The surface this nanobody covered was mostly helical: a row of acidic side chains with an arginine among them, and a hydrophobic patch alongside. It belonged to a bacterial RelE/ParE family toxin from a type II toxin-antitoxin system.

The target's sequence was: MSLPVRLLPEAQEEFDRATDWYAGYGAELARDFVARVGAVVRRIAASPRIHAVVYRGVRKSVVSRFPFVVLYREEANEVLVVSVFHTSRDPSEWQSRLN

The starting nanobody, numbered sequentially along its chain, was: EVQLVESGGGVVQPGGSLRLSCAASGFTVSSDHMYWYRQAAGIERELIAAIYYSGIIKYVDSVKGRFTISRDNSENTMYLQMNSLRAEDTGLYYCARREVGPATVYPDLYSFSWGQGTLVTVSS

This is the structural model for those sequences.
Amino acid sequence: MSLPVRLLPEAQEEFDRATDWYAGYGAELARDFVARVGAVVRRIAASPRIHAVVYRGVRKSVVSRFPFVVLYREEANEVLVVSVFHTSRDPSEWQSRLN
Amino acid sequence: EVQLVESGGGVVQPGGSLRLSCAASGFTVSSDHMYWYRQAAGIERELIAAIYYSGIIKYVDSVKGRFTISRDNSENTMYLQMNSLRAEDTGLYYCARREVGPATVYPDLYSFSWGQGTLVTVSS
């Protein structure tokens, strides 16, 4: 049984900005990025507890072949994506979304 | 109903300036991602500037420093100020909107809404 997945507006923007950035290098690269984020979303929808908690209920799943992670939390009836986060950025940027 | 209406295009000499407007209805310009694309004859439509719902702004290198994107919530309008225009800036300019929504499904469920375009001609 898979849970519905919802993105915070900030996470949607991070995903959209990254997609636009990769599209500047080529449509195939952008499609690959979208597909690999999609693979993560499907995995966390099916098995939200597969990854360890890293901060206040938030778990981390790596986006294969890209320097991004999906930061998410299981809620009562959904999986909430807090960030589609570039691994070079300061974690405090997404952690502040939990206050 | 979402509508986007571009205006401000015209004929200008190289080095000149134009200000494009994109009047929006059916949504608030500050709540979504807003874009300017341009299309030269025989070429695919290309992104030239974006203002994201958070206020973060991005330009492609070829227009950076010459073009300025902005939005005015009281007029529900997005603008593109184009300075130091060059012949290669000639083309049809489109505004576009990408919905930032609470959807529980993949981002590809969002579609762009497009205007009809406004023509900019930089004649040498």

Every structure and binding outcome here came from a computer prediction, and none was measured. At each step, a script made replacements in the parent, the best design so far.

We began with Y53D/V100K. The binder's Y53, in CDR2, lay against target P9 and E13, and V100, in CDR3, against target P9 and Q12. Predicted affinity was far lower, and the variant could not be placed reliably. An aspartate beside E13 may have been repelled, though the lysine could also have been responsible.

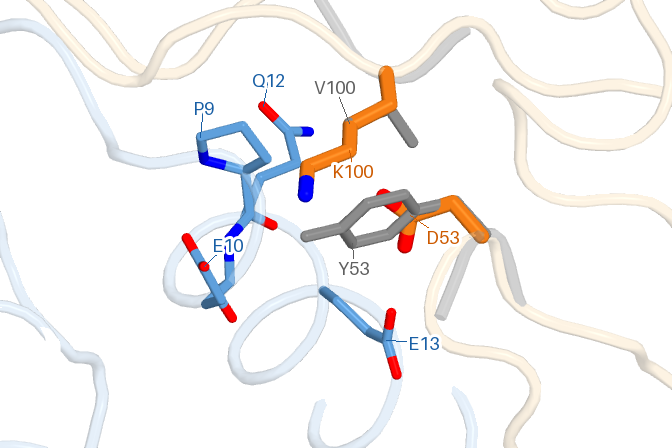
Y53D/V100K on the parent's pose near target P9, Q12 and E13, with old side chains gray, new ones orange and target residues blue. Only one of the repeated predictions is pictured each time, with dashes for its possible hydrogen bonds; the discussion ignores those that don't recur across predictions.

Next came Y53R/S54I, replacing the same tyrosine and the neighboring serine, which made backbone and side-chain hydrogen bonds to target E13. This pair was predicted to bind far worse, with no dependable pose. Isoleucine has no hydroxyl to offer a carboxylate, which was one plausible cost.

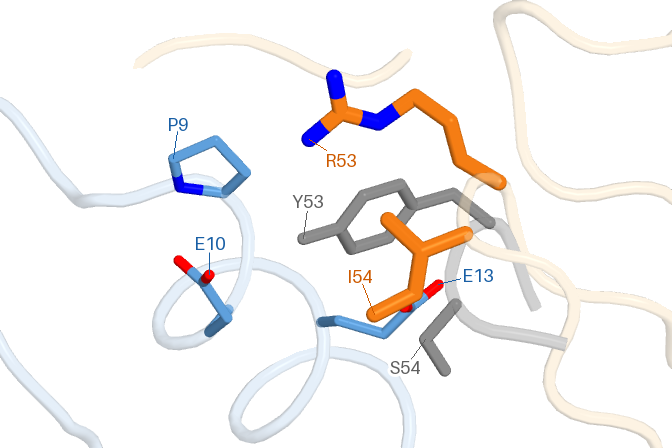
Y53R/S54I beside target P9, E10 and E13.

S54N/Y106F changed that E13-bonding serine along with a CDR3 tyrosine resting on target V41. Predicted affinity came out much lower, and the binding geometry was uncertain. Asparagine can donate hydrogen bonds, but perhaps it was too long for the space serine occupied.

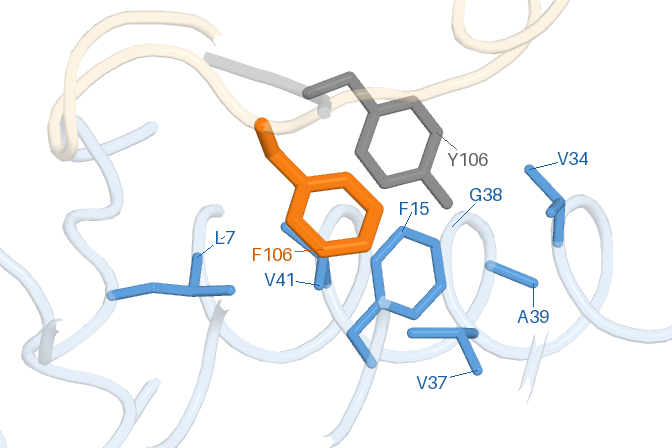
Y106F among target L7, F15, V37 and V41.

In Y52E/Y53I, two adjacent rings went. Y52 had leaned on target E13 and R17 and hydrogen-bonded to D20, while Y53 had covered P9 and E13. The variant was predicted to bind far worse and found no clear position. A glutamate between two target acids probably suited the site poorly.

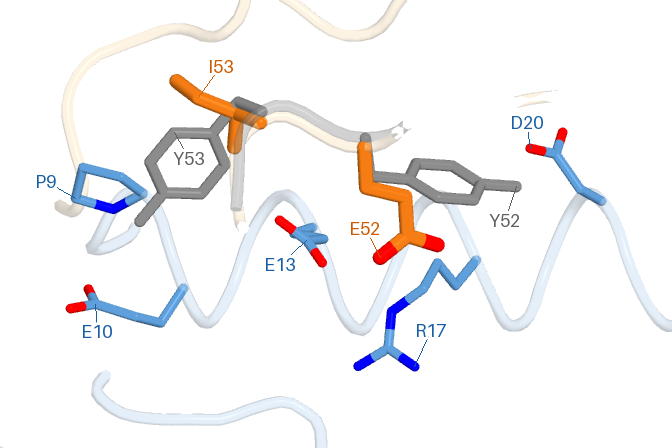
Y52E/Y53I on the parent's pose, with target P9, E13, R17 and D20.

Y35F/I56V took the hydroxyl from a CDR1 tyrosine bonded to target D20 and shortened an isoleucine touching target R17. Predicted affinity was far lower, with no trustworthy complex to inspect. Phenylalanine cannot make that hydrogen bond, a possible cause that this pair did not isolate.

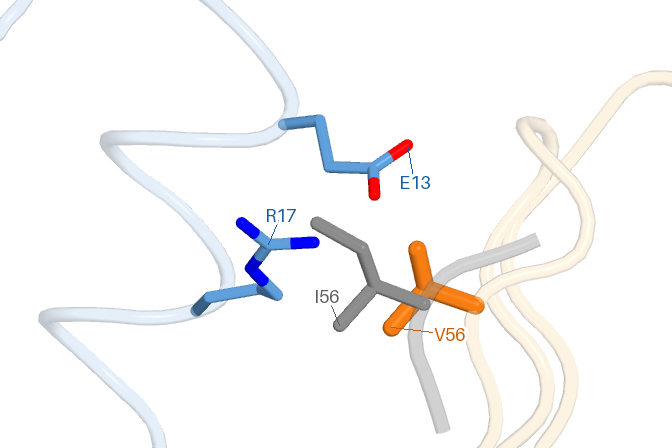
I56V next to target E13 and R17.

Y53R/T104V replaced the tyrosine over target P9 and E13, and a CDR3 threonine whose backbone bonded to that of target V5. This design was predicted to bind better, and it became the parent. R53 only grazed P9 and E13, V104 had no lasting target contact, and binder P107 left target F15, so the contacts did not explain the gain. Arginine may have suited the nearby acids, and its acceptance here cast suspicion on S54I in the earlier pair.

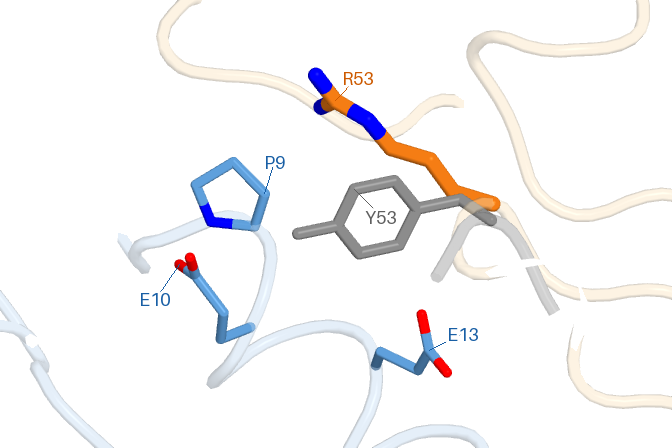
Y53R beside target P9, E10 and E13.

On that parent, Y52D/Y110F altered the tyrosine spanning target E13, R17 and D20, and a CDR3 tyrosine against target V34. The result was a far lower predicted affinity and no reliable placement. As with glutamate at 52, aspartate probably cost both ring packing and a hydrogen bond while bringing like charges together.

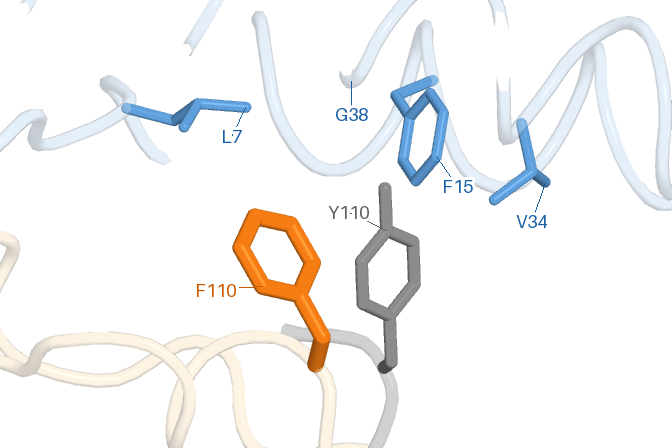
Y110F on the parent's pose, near target L7, F15 and V34.

Y35F/Y52F removed two hydroxyls. In this parent Y35 only brushed target D16 and D20, whereas Y52 lay on E13 and R17 and bonded to D20. The nanobody was predicted to bind much worse, and its pose was unresolved. Since both rings remained, aromatic bulk alone seemed insufficient.

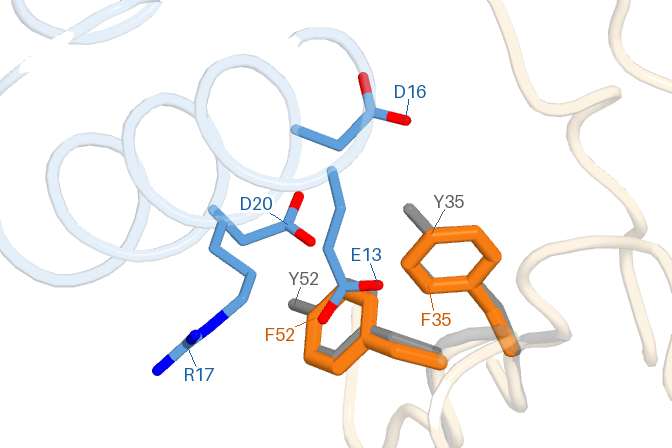
Y35F/Y52F on the parent's pose, facing target E13, D16, R17 and D20.

The next step was H33N/I57T. H33, in CDR1, sat against target E13 and D16 and hydrogen-bonded to D16, while I57, in CDR2, had no regular target partner. Predicted affinity was far higher, and both replacements were carried forward. N33 kept the D16 bond, and T57 stayed off the interface. Binder Y52 now also reached D16 and Y110 bonded to D20, although binder E99 lost a backbone bond to target Q12. The smaller asparagine may have let the tyrosines settle closer, but an indirect effect of T57 could not be excluded.

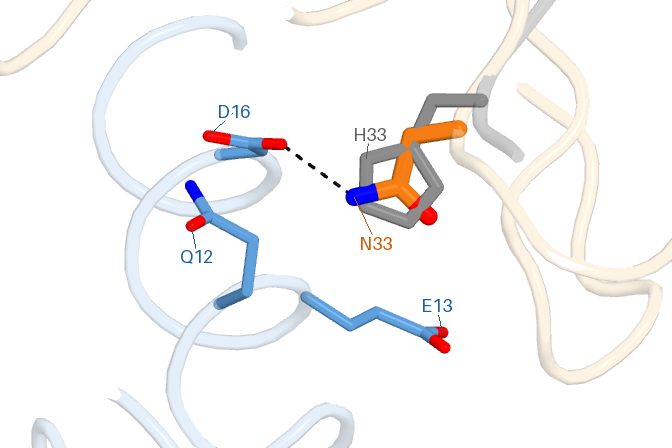
H33N with target Q12, E13 and D16.

Y35W/R98Q followed. By now Y35 both touched and hydrogen-bonded to target D20, and R98, in CDR3, formed a salt bridge with target D16. The variant was predicted to bind far worse, without a credible pose. Glutamine gave up the positive charge, and tryptophan may have crowded D20.

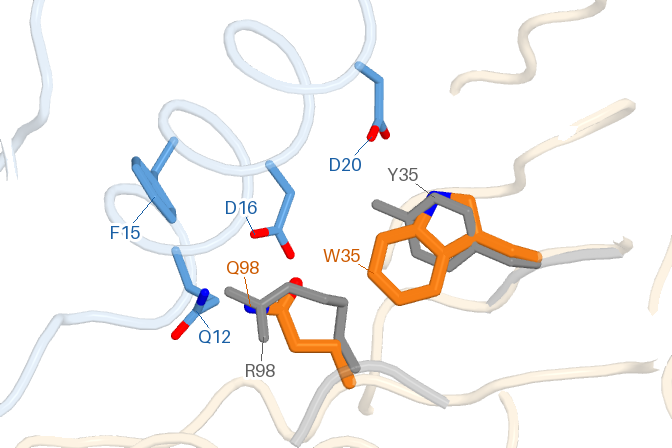
Y35W/R98Q on the parent's pose, with target Q12, F15, D16 and D20.

Y52E/S54D put acids in place of the tyrosine contacting target E13, D16, R17 and D20 and the serine bonded to E13. Predicted affinity fell steeply, and no definite complex emerged. The likely reason was that two hydrogen-bond donors had become negative charges facing an acidic helix.

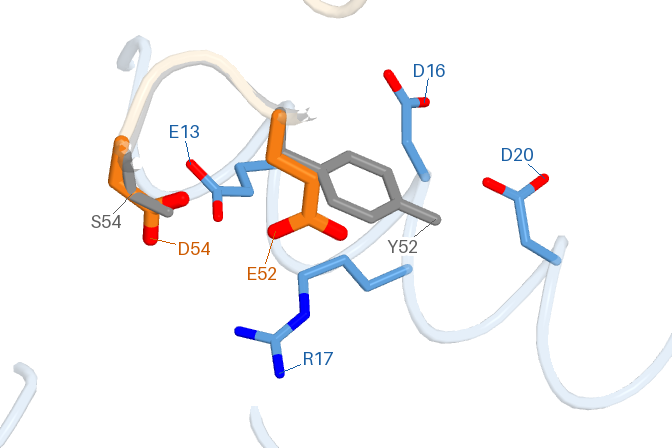
Y52E/S54D on the parent's pose, opposite target E13, D16, R17 and D20.

With Y35H/Y52H, two tyrosines bonded to target D20 became histidines. Predicted affinity was much lower, and the placement was doubtful. Histidine is aromatic and can donate a hydrogen bond, but it probably lacked tyrosine's reach.

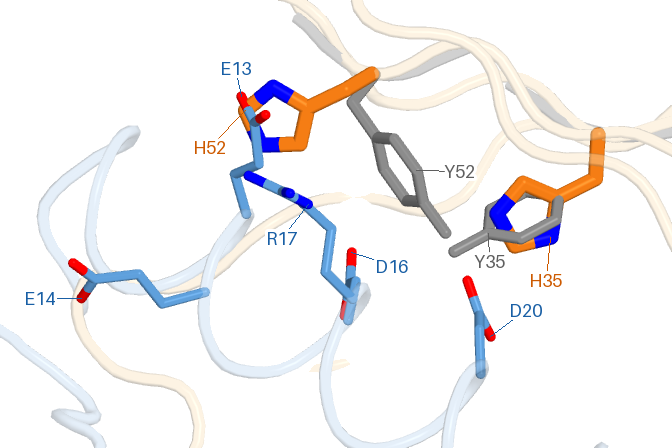
Y35H/Y52H on the parent's pose, near target E13, D16, R17 and D20.

R53K/L109I exchanged the arginine now resting on target P9 and a CDR3 leucine nestled against target F15 and V37. This pair was predicted to bind far worse. The binder shifted, leaving K53 just skimming target E13, and I109 target V34. Isoleucine branches closer to the backbone and may have fitted the hydrophobic patch poorly, though lysine could have shared the blame.

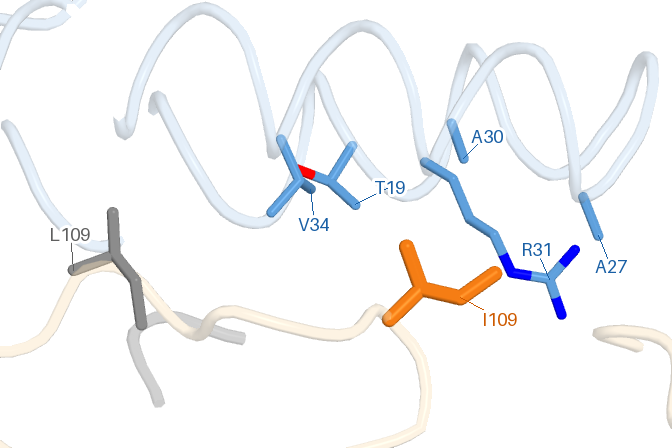
L109I near target T19, A30, R31 and V34, with the parent laid onto the new pose.

Then came Y35S/R98K, at the tyrosine bonded to target D20 and the arginine paired with D16. Predicted affinity was lower. S35 made no persistent contact, K98 bridged to D20 instead, and binder Y110 lost its D20 bond. Meanwhile binder N33 and V100 gained packing against target D16 and L7, respectively, and framework E44 formed a salt bridge with target R31. The retained charge and these new contacts perhaps limited the damage.

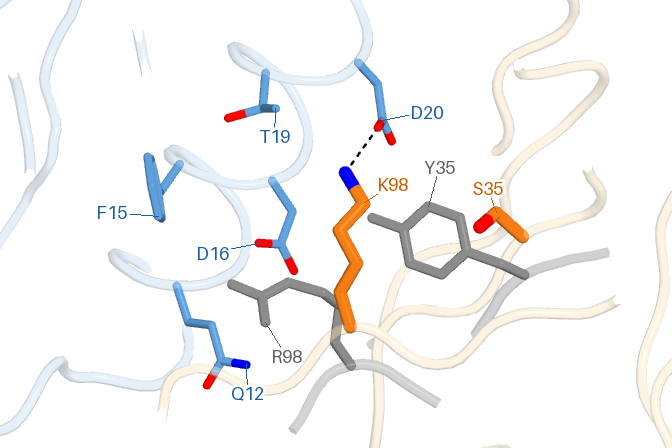
Y35S/R98K with target F15, D16, T19 and D20.

I56G/Y106N removed the side chain lying on target R17 and replaced a ring that now touched target A35. Predicted affinity was essentially unchanged, and the parent was kept. G56 scarcely reached R17, and N106 had no consistent partner, which suggested that both original contacts were dispensable in this parent.

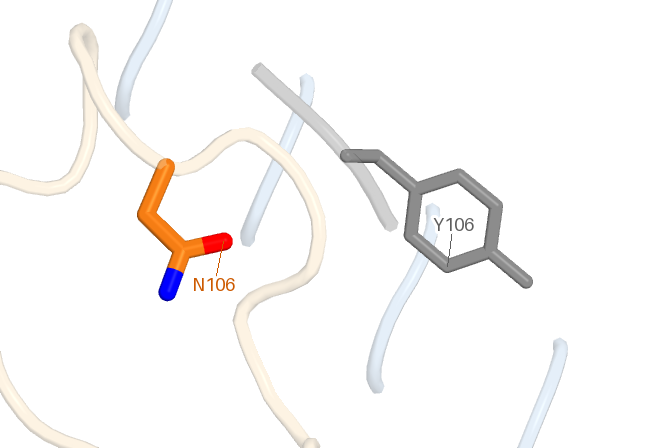
Y106N, with the parent laid onto the new pose and no target residue close enough to draw.

In N33Y/Y110T, the outgoing asparagine bonded to target D16, and the outgoing tyrosine lay across target F15, D16, T19 and V34 while bonding to D20. The design was predicted to bind far worse. In a shifted pose, Y33 touched E13 and D16 and kept the hydrogen bond, but T110 held nothing steadily. Binder Y52 also left D16, and R53 left P9. Losing the broadly engaged ring at 110 was a likely cause, possibly compounded by bulk at 33.

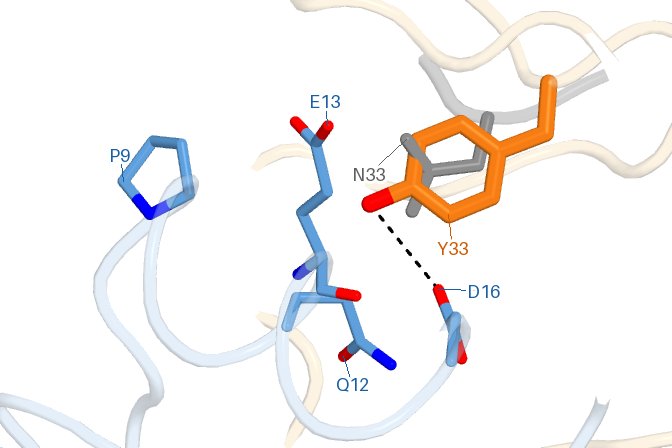
N33Y beside target P9, Q12, E13 and D16.

Y35N/G101I changed the tyrosine on target D20 and a CDR3 glycine in faint contact with target V5. A far lower predicted affinity followed, with no settled pose. Asparagine may have fallen short of D20, and isoleucine may have restricted the loop's shape.

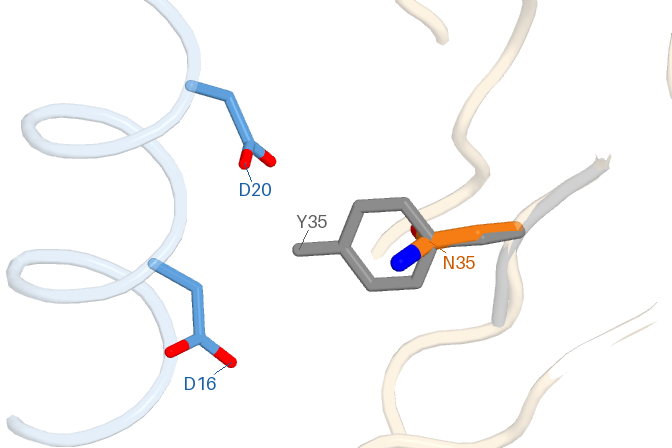
Y35N on the parent's pose, with target D16 and D20.

R98H/L109M replaced the salt-bridge partner of target D16 and the leucine against F15 and V37. It was predicted to bind much worse. The binder moved, H98 hardly met D16, and M109 found no stable contact. Binder Y35 lost its packing against D20, while Y110 lost its T19 contact and D20 bond. A shorter, mostly neutral histidine probably could not stand in for arginine, and methionine may have filled the patch less snugly.

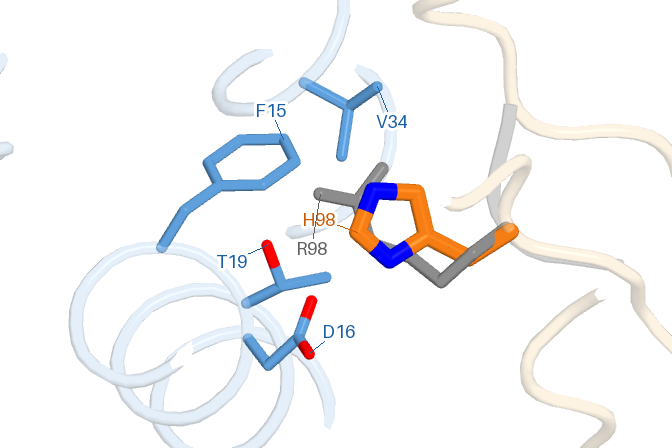
R98H near target F15, D16, T19 and V34, with the parent laid onto the new pose.

The best design overall therefore carried H33N/Y53R/I57T/T104V. It was predicted to bind far better than the starting nanobody, through a confidently modelled interface.

Its sequence was: EVQLVESGGGVVQPGGSLRLSCAASGFTVSSDNMYWYRQAAGIERELIAAIYRSGITKYVDSVKGRFTISRDNSENTMYLQMNSLRAEDTGLYYCARREVGPAVVYPDLYSFSWGQGTLVTVSS

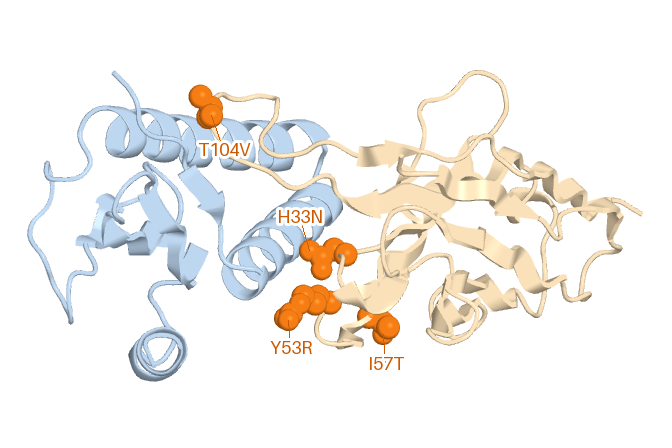
The whole final complex, with the target pale blue, the binder pale orange and the side chains changed from the start as orange spheres.

So what did this target want? The predictions favored hydrogen-bond donors and positive charge along its acidic helix: serine at binder position 54 for target E13, a compact asparagine at 33 and arginine at 98 for D16, and tyrosines at 35, 52 and 110 around D20. They also favored arginine at 53 over target P9, and leucine at 109 with the ring of Y110 against the patch formed by target F15, V34 and V37. Binder positions 56 and 106 appeared more forgiving.

Because replacements came in pairs, these individual preferences remained inferences. Still, the predictions argued against acids at binder positions 52 to 54, against stripping the hydroxyls or shortening the tyrosines around D20, and against assuming that a chemically similar side chain would fit the same space.